# Working through a nanobody interface with ribosomal protein uL24

The starting design is a 116-residue nanobody that sits across strands and loops of large ribosomal subunit protein uL24, using all three CDR loops and part of its framework.

Target sequence: MGKTRIKKGDLVQVITRVRGRRNADGTKTSDLGKQGKVLEVIAETDRVLVEGVNRIKRHTKARPGVEGGIVEREAPIHISNVQLVDPETKKPTRVGIRTEQVERDGRTKTNRIRVAKRSGKDI

Starting binder sequence: EVQLVESGGGLVQPGRSLTLSCAASGFTFLLYDMGWYRQAPGKQRELVAAILSDTPKYADSVKGRFTISRDNAKNSIYLQMNSLRPEDTALYYCAATDFFTDAQYWGQGTQVTVSS

Predicted complex (target, then binder):
Amino acid sequence: MGKTRIKKGDLVQVITRVRGRRNADGTKTSDLGKQGKVLEVIAETDRVLVEGVNRIKRHTKARPGVEGGIVEREAPIHISNVQLVDPETKKPTRVGIRTEQVERDGRTKTNRIRVAKRSGKDI
Amino acid sequence: EVQLVESGGGLVQPGRSLTLSCAASGFTFLLYDMGWYRQAPGKQRELVAAILSDTPKYADSVKGRFTISRDNAKNSIYLQMNSLRPEDTALYYCAATDFFTDAQYWGQGTQVTVSS
Repeated sequence: MGKTRIKKGDLVQVITRVRGRRNADGTKTSDLGKQGKVLEVIAETDRVLVEGVNRIKRHTKARPGVEGGIVEREAPIHISNVQLVDPETKKPTRVGIRTEQVERDGRTKTNRIRVAKRSGKDI
Repeated sequence: EVQLVESGGGLVQPGRSLTLSCAASGFTFLLYDMGWYRQAPGKQRELVAAILSDTPKYADSVKGRFTISRDNAKNSIYLQMNSLRPEDTALYYCAATDFFTDAQYWGQGTQVTVSS
């Protein structure tokens, strides 16, 4: 059993505290436990963009003929902060690999398929 | 290495349309705001259109005539230029701006010439 790389489109859950944002009243907002789809994988730094997670606001400057404004975007988080979610149970799971033989164009090919260890279902 | 490659420029008559394309590589496209700039001879480079996150913005001089679009699956942006005028004659540059650092990268430019 080995760890399987997170892929674009996977459902993941935040399993550690990602740097919190402070609300106006001094309390912190945390993404811990939030689920989202992986929008992009940044292999060079082992980071991911996760939909709805680690959103950062920036005030864009006004330019001649173009209004400034506030925009928001998911910032990358390290893959150690997330875990793959079992698509059936919707809970975090470790991942295994199974193989199957398939026939395509008259040839036998071996497929490696990620399997959620919690449910035993394919991911 | 960041690369921005513009294409689609050319010579067209006033009132006609032209579509510019810019293909990007070498960076995580979703983290960049993308834009088109232009520079006419003897003038300063000016913003034409930008797409910040998923919201387009336009210079006043092109509103209603130009449309910027973004295809994240193809790592590309486009500029549809309608009702072209001689004043639109310029070298058009694709630019990418890192959302978090404001670092900017530029293409080589594609020439658009609007003349009778």

Numbering runs sequentially along each chain, without an antibody scheme. All structures and outcomes here are computational predictions, and none has been confirmed by experiment.

The binder's CDR1 covers target L39, I42, L49 and P76. CDR2 lies against target T60, V66 and V71, while CDR3 reaches target I56, R58 and A75. All three loops meet at target R73.

## T28N

Binder T28, in CDR1, rests against target I42. How does a candidate with asparagine here fare against the starting design? It is predicted to fare far worse.

No reliable binding pose emerges. Asparagine lacks threonine's branched shape and methyl group, which probably suit the nonpolar isoleucine. The starting design remains the current lead.

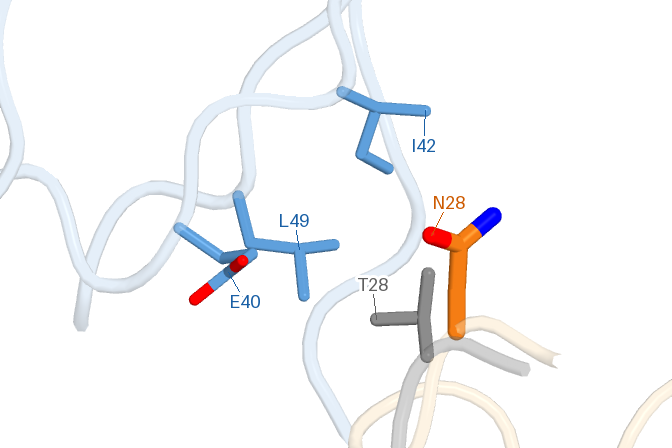
T28N near target E40, I42 and L49, with the old side chain gray, the new one orange and target residues blue. Throughout, dashed lines are the polar contacts of just the one model drawn; a bond that most other predictions lack is treated as absent in the text.

## L31Q

Binder L31 touches target L49 and P76, and its backbone hydrogen-bonds to target R73. Is the L31Q candidate a stronger binder than the current lead? No, it is predicted to be much weaker.

Its placement becomes uncertain. Glutamine can offer the same backbone bond, so the likely problem is a polar amide on a hydrophobic patch.

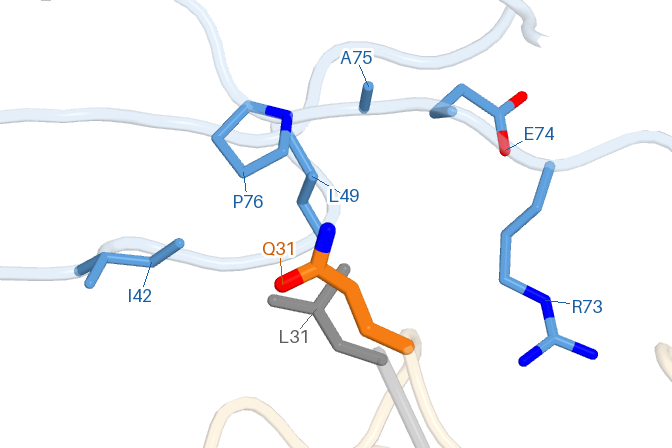
L31Q among target I42, L49, R73 and P76.

## T101D and A103K

In CDR3, binder T101 grazes target R58, and binder A103 has no lasting contact. Does this pair of replacements gain affinity? No, predicted affinity is about unchanged, and the current lead stays.

D101 still only brushes the arginine, and K103 finds no partner. An opposite charge nearby seems to offer little unless it forms a close pair.

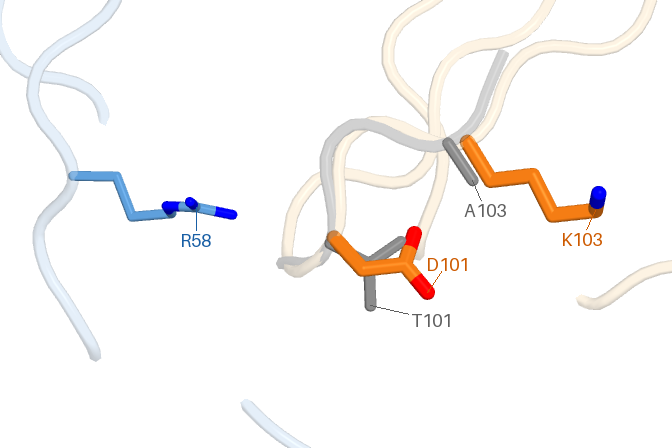
T101D and A103K with target R58.

## D102T

Binder D102 forms a salt bridge with target R58. Does threonine here raise binding? It doesn't; modelled binding is roughly flat, and the replacement is not kept.

T102 has no steady contact. Elsewhere, binder T28 gains packing with target E40, while binder K57 loses it with target V66. The salt bridge appears dispensable here, perhaps because water competes well for both charges.

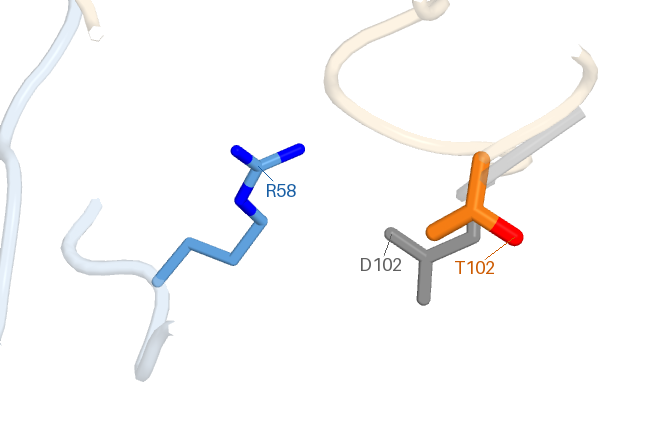
D102T beside target R58.

## Y32E and Y58N

Binder Y32 lightly touches target R73, and binder Y58 skims target G65 and V66. Would a candidate replacing both outcompete the current lead? No, it is expected to lose by a wide margin.

It has no dependable pose, which such faint contacts do not explain. Either tyrosine might support the binder's own loops, but the pair cannot tell us which matters.

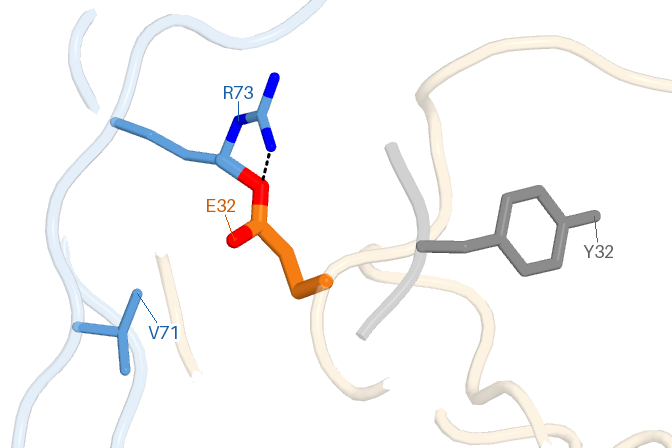
Y32E near target V71 and R73.

## T101W

Binder T101 sits just within reach of target R58. Does tryptophan weaken or strengthen binding? In the prediction, it weakens it.

The candidate cannot be placed with confidence. Since the small aspartate is tolerated here, the bulky ring may crowd the interface or reshape CDR3.

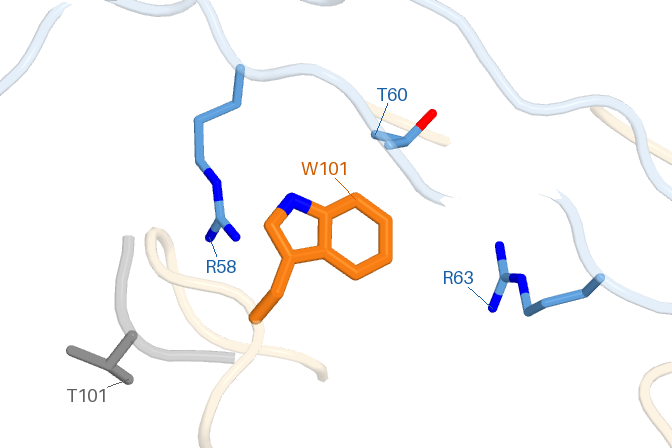
T101W laid onto the earlier design's pose, with target R58, T60 and R63.

## L30G

Binder L30 nestles against target L39 and L49, with a backbone hydrogen bond to target R73. How does the glycine candidate compare with the current lead? Its predicted binding is far worse.

No clear arrangement is found. Glycine removes the hydrophobic side chain and loosens the backbone, and either effect could unseat CDR1.

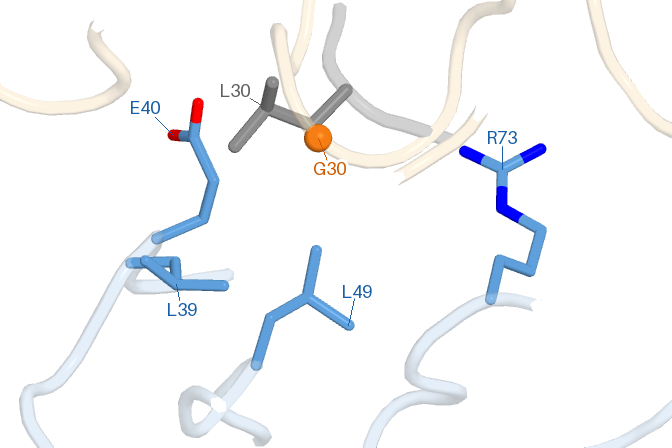
L30G with target L39, E40, L49 and R73.

## Y58W

Binder Y58 makes only glancing contact with target G65 and V66. Does tryptophan make a stronger binder? No, the two are predicted to be about equivalent, so tyrosine stays.

W58 just brushes target G65. This position seems too peripheral for a larger ring to add useful packing.

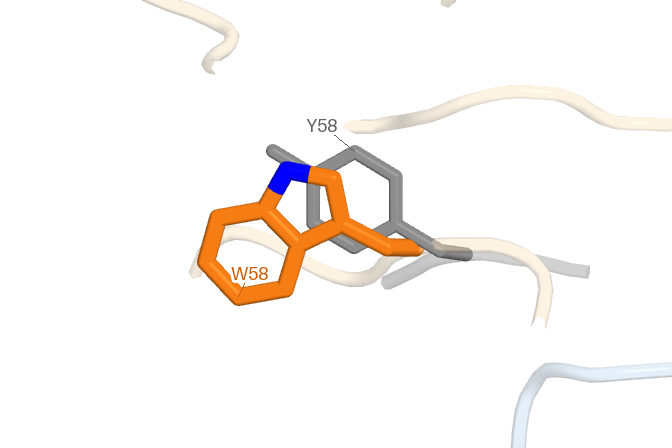
Y58W, with no target residue close enough to draw.

## L31Y

Binder L31 lies on target L49 and P76 while its backbone bonds to target R73. Is tyrosine a gain-of-affinity replacement? No, it sharply reduces predicted affinity.

The pose becomes unreliable. With glutamine also disfavored, this site probably prefers a side chain that is both nonpolar and compact.

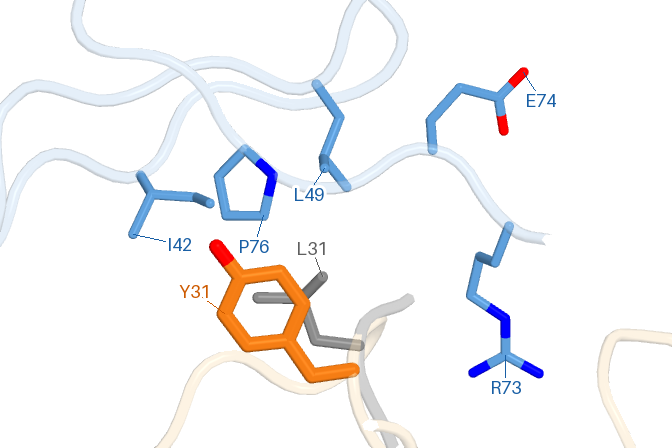
L31Y among target I42, L49, R73 and P76.

## K57R

In CDR2, binder K57 leans on target V66 and hydrogen-bonds to the backbone of target E67. Does arginine raise binding? It is predicted to, and this candidate becomes the current lead.

R57 lies against target V71 instead. Binder L52 and F100 gain packing with target R73, and binder F99 with target I56. Meanwhile, target R73 loses its hydrogen bond with binder L31 and its salt bridge with binder D33, and binder L52 leaves target T60. Arginine keeps the charge but has a broad, flat tip, which may favor a better-packed seating on the strands.

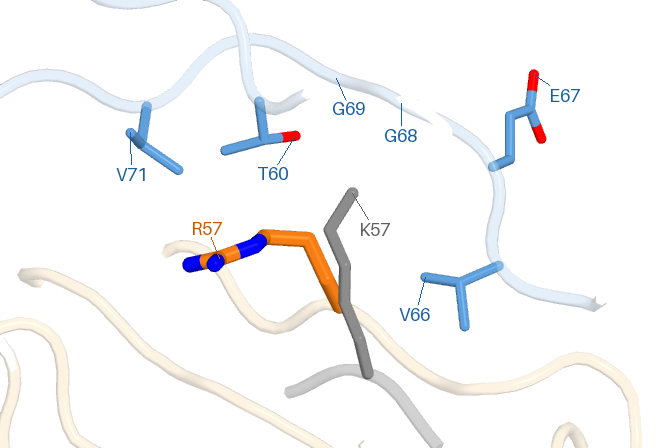
K57R with target T60, V66, E67 and V71.

## T28N and L31W

Binder T28 now touches target E40 and I42, and binder L31 still covers target L49 and P76. Would the doubly replaced candidate outcompete the current lead? No, it is predicted to lose heavily.

Its position is unresolved. T28N alone is costly in the starting design, so tryptophan's share is unknown, though its bulk may fit poorly.

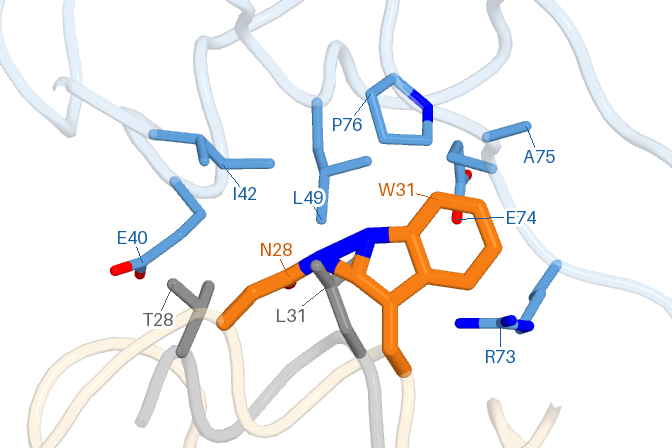
L31W and T28N near target E40, I42, L49 and P76.

## S53Y

Binder S53, in CDR2, hydrogen-bonds to target R73 and to the backbone of target E72. Does tyrosine weaken or strengthen binding? It greatly weakens modelled binding.

No convincing pose remains. Both residues carry a hydroxyl, but tyrosine holds it beyond a large ring, probably too far out for these close bonds.

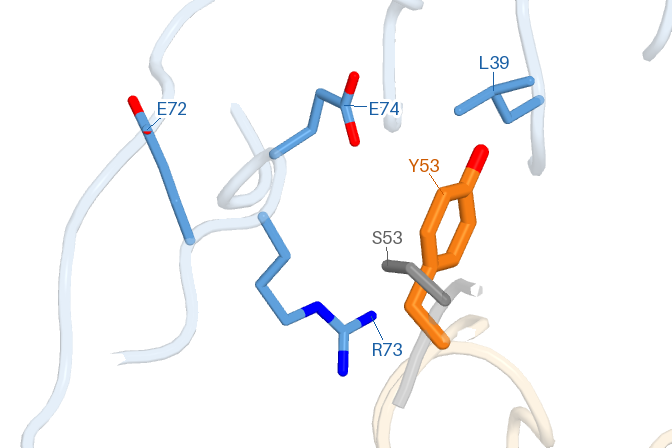
S53Y beside target L39, E72, R73 and E74.

## D33N and L52E

Binder D33, in CDR1, now lacks a steady partner, while binder L52, in CDR2, presses on target V71 and R73. How does a candidate with both replacements fare? It is predicted to fare better and becomes the current lead, retaining K57R.

N33 stays unengaged, and E52 rests on target T60. Binder R57 trades packing with target V71 for a hydrogen bond to the target E67 backbone, and the backbone of binder F100 bonds to target R58. Binder S53 loses its bond to target R73, and binder F99 leaves target I56. Moving a negative charge from CDR1 to CDR2 may suit this arginine-bearing face, but neither replacement can be credited alone.

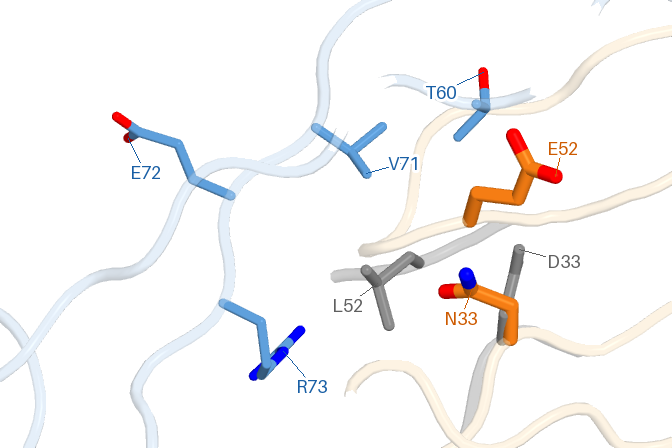
L52E and D33N with target T60, V71, E72 and R73.

## E52N and D102Q

Binder E52 contacts target T60, and binder D102 forms a salt bridge with target R58. Is a candidate with neutral amides at both positions a stronger binder? No, it is computed to be far weaker.

It has no trustworthy pose. The earlier tolerance of D102T points toward position 52, or toward losing both charges together, but that comparison involves a different replacement in a different design.

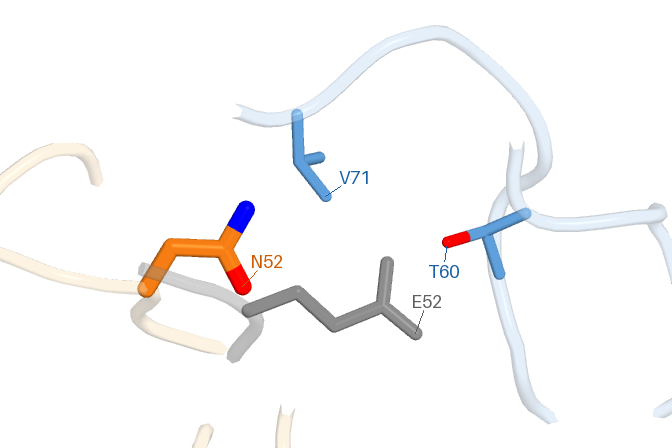
E52N near target T60 and V71.

## T28F and F100Y

Binder T28 meets target E40 and I42. Binder F100 spans target I56, R73, A75 and P76, and its backbone bonds to target R58. Do these larger side chains gain affinity? No, predicted affinity falls steeply.

F28 keeps its neighbors and adds target E44, while Y100 loses only target R73. Binder F99 regains target I56, and binder R57 loses its bond to target E67. These modest shifts do not clearly explain the drop; either the bulk at 28 or the hydroxyl at 100 could be responsible.

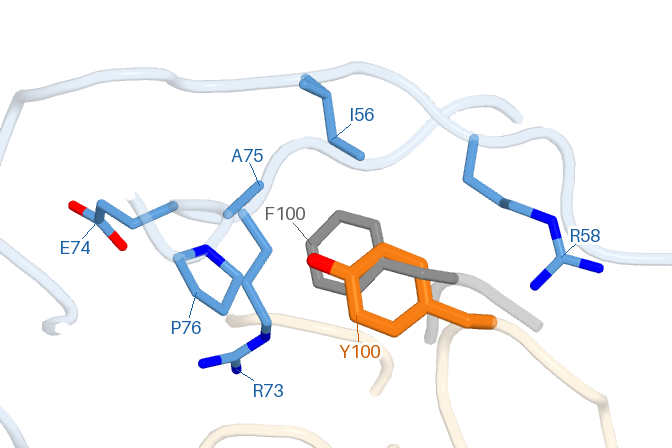
F100Y among target I56, R58, R73, A75 and P76.

## F99D

Binder F99 lies across target R58, V71, E72 and R73, with a backbone hydrogen bond to that same R58. Does aspartate between these arginines raise binding? It doesn't; it lowers predicted binding drastically.

The complex becomes poorly defined. Arginines offer flat tips and long nonpolar stems as well as charge, and a ring probably uses those surfaces better than a short acid.

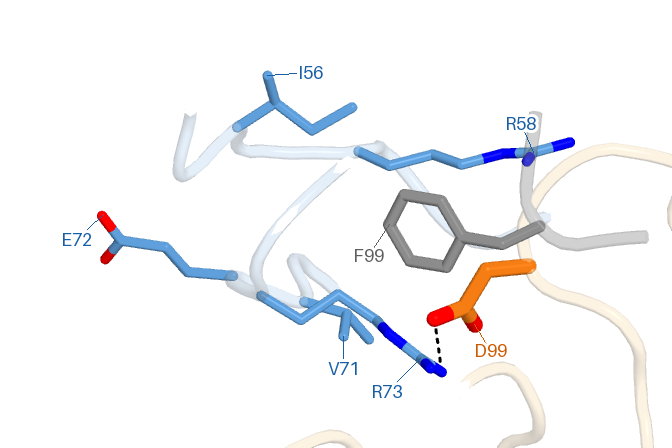
F99D with target R58, V71, E72 and R73.

## F99W and F100D

Binder F99 covers target R58 and V71 through R73, while binder F100 covers target I56, R73, A75 and P76. Would this candidate outcompete the current lead? No, it is expected to trail far behind.

W99 touches target I56, R58 and R73 but leaves V71 and E72. D100 keeps the backbone bond to target R58 and adds a salt bridge there, yet loses phenylalanine's packing. The charge pair apparently cannot repay the lost coverage, though the two replacements cannot be separated.

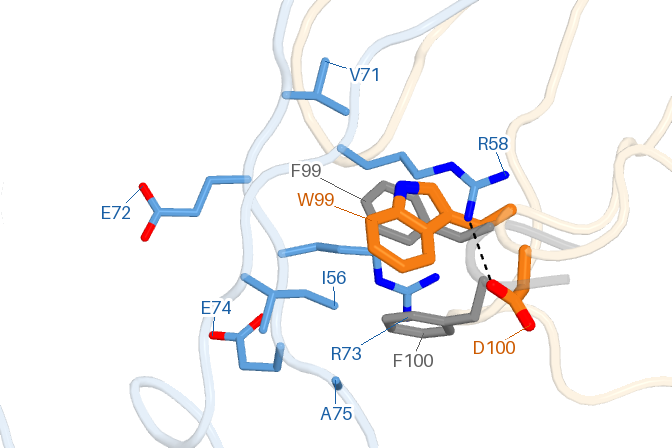
F99W and F100D among target I56, R58, V71, R73 and A75.

## D98G

Binder D98 precedes the CDR3 phenylalanines and has no consistent target contact. Does glycine weaken or strengthen binding? It strengthens predicted binding, and the replacement joins the current lead.

G98 has no steady contact either. Elsewhere, binder E52 gains a salt bridge with target R63, binder L30 reaches target E40, and binder F100 reaches target E74. Hydrogen bonds from binder Y37, R57 and F100 to target R63, E67 and R58, respectively, disappear. The benefit looks indirect: added flexibility or the removed charge may let the loops settle differently.

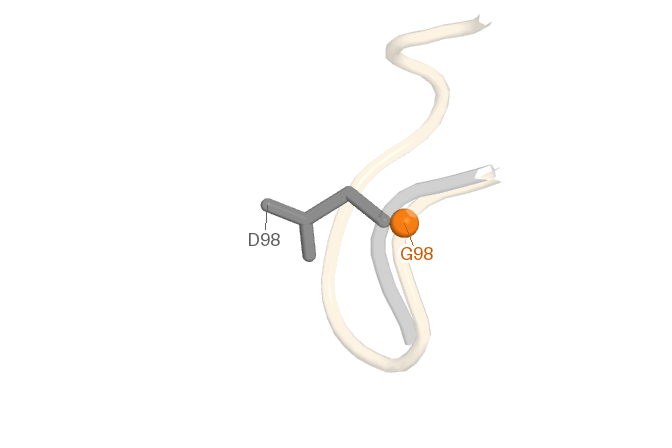
D98G, with no target residue near enough to show.

## F100K

Binder F100 now sits against target I56, R73, E74 and A75. How does the lysine candidate fare against the current lead? It is predicted to fare far worse.

No well-defined pose results. Lysine gives up the ring and brings positive charge near target R58 and R73, both plausible costs.

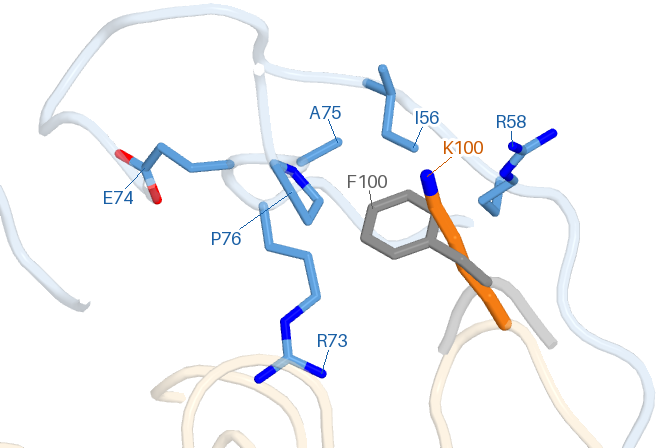
F100K with target I56, R58, R73, E74 and A75.

## The final design and what uL24 favors

The best design overall carries D33N, L52E, K57R and D98G. It has a confidently modelled interface and is predicted to bind far better than the start.

Final binder sequence: EVQLVESGGGLVQPGRSLTLSCAASGFTFLLYNMGWYRQAPGKQRELVAAIESDTPRYADSVKGRFTISRDNAKNSIYLQMNSLRPEDTALYYCAATGFFTDAQYWGQGTQVTVSS

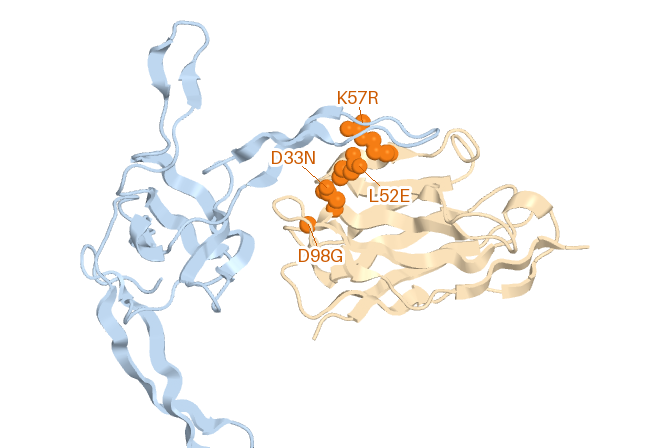
The final complex, with the target pale blue, the binder pale orange and side chains that differ from the start as orange spheres.

In CDR1, the predictions favor compact side chains with nonpolar surface: binder T28 on target E40 and I42, and binder L30 and L31 over target L39, L49 and P76. In CDR3, they favor phenylalanines at 99 and 100, covering target I56, R58, V71 and R73, with glycine just before them.

In CDR2, they favor a small serine at 53 bonding to the target E72 backbone, and arginine at 57. Glutamate at 52, introduced together with binder N33, bonds to target T60 and pairs with target R63. The framework completes the site, with binder L47 on target R63 and V66 and binder D60 against target G65, though neither is varied here.

The predictions argue against stripping the side chain from binder position 30, putting polar or bulky residues at 31, using asparagine at 28, adding large rings at 53 or 101, and exchanging either CDR3 phenylalanine for a charge. They favor preserving the hydrophobic contacts and adjusting charge and flexibility around them.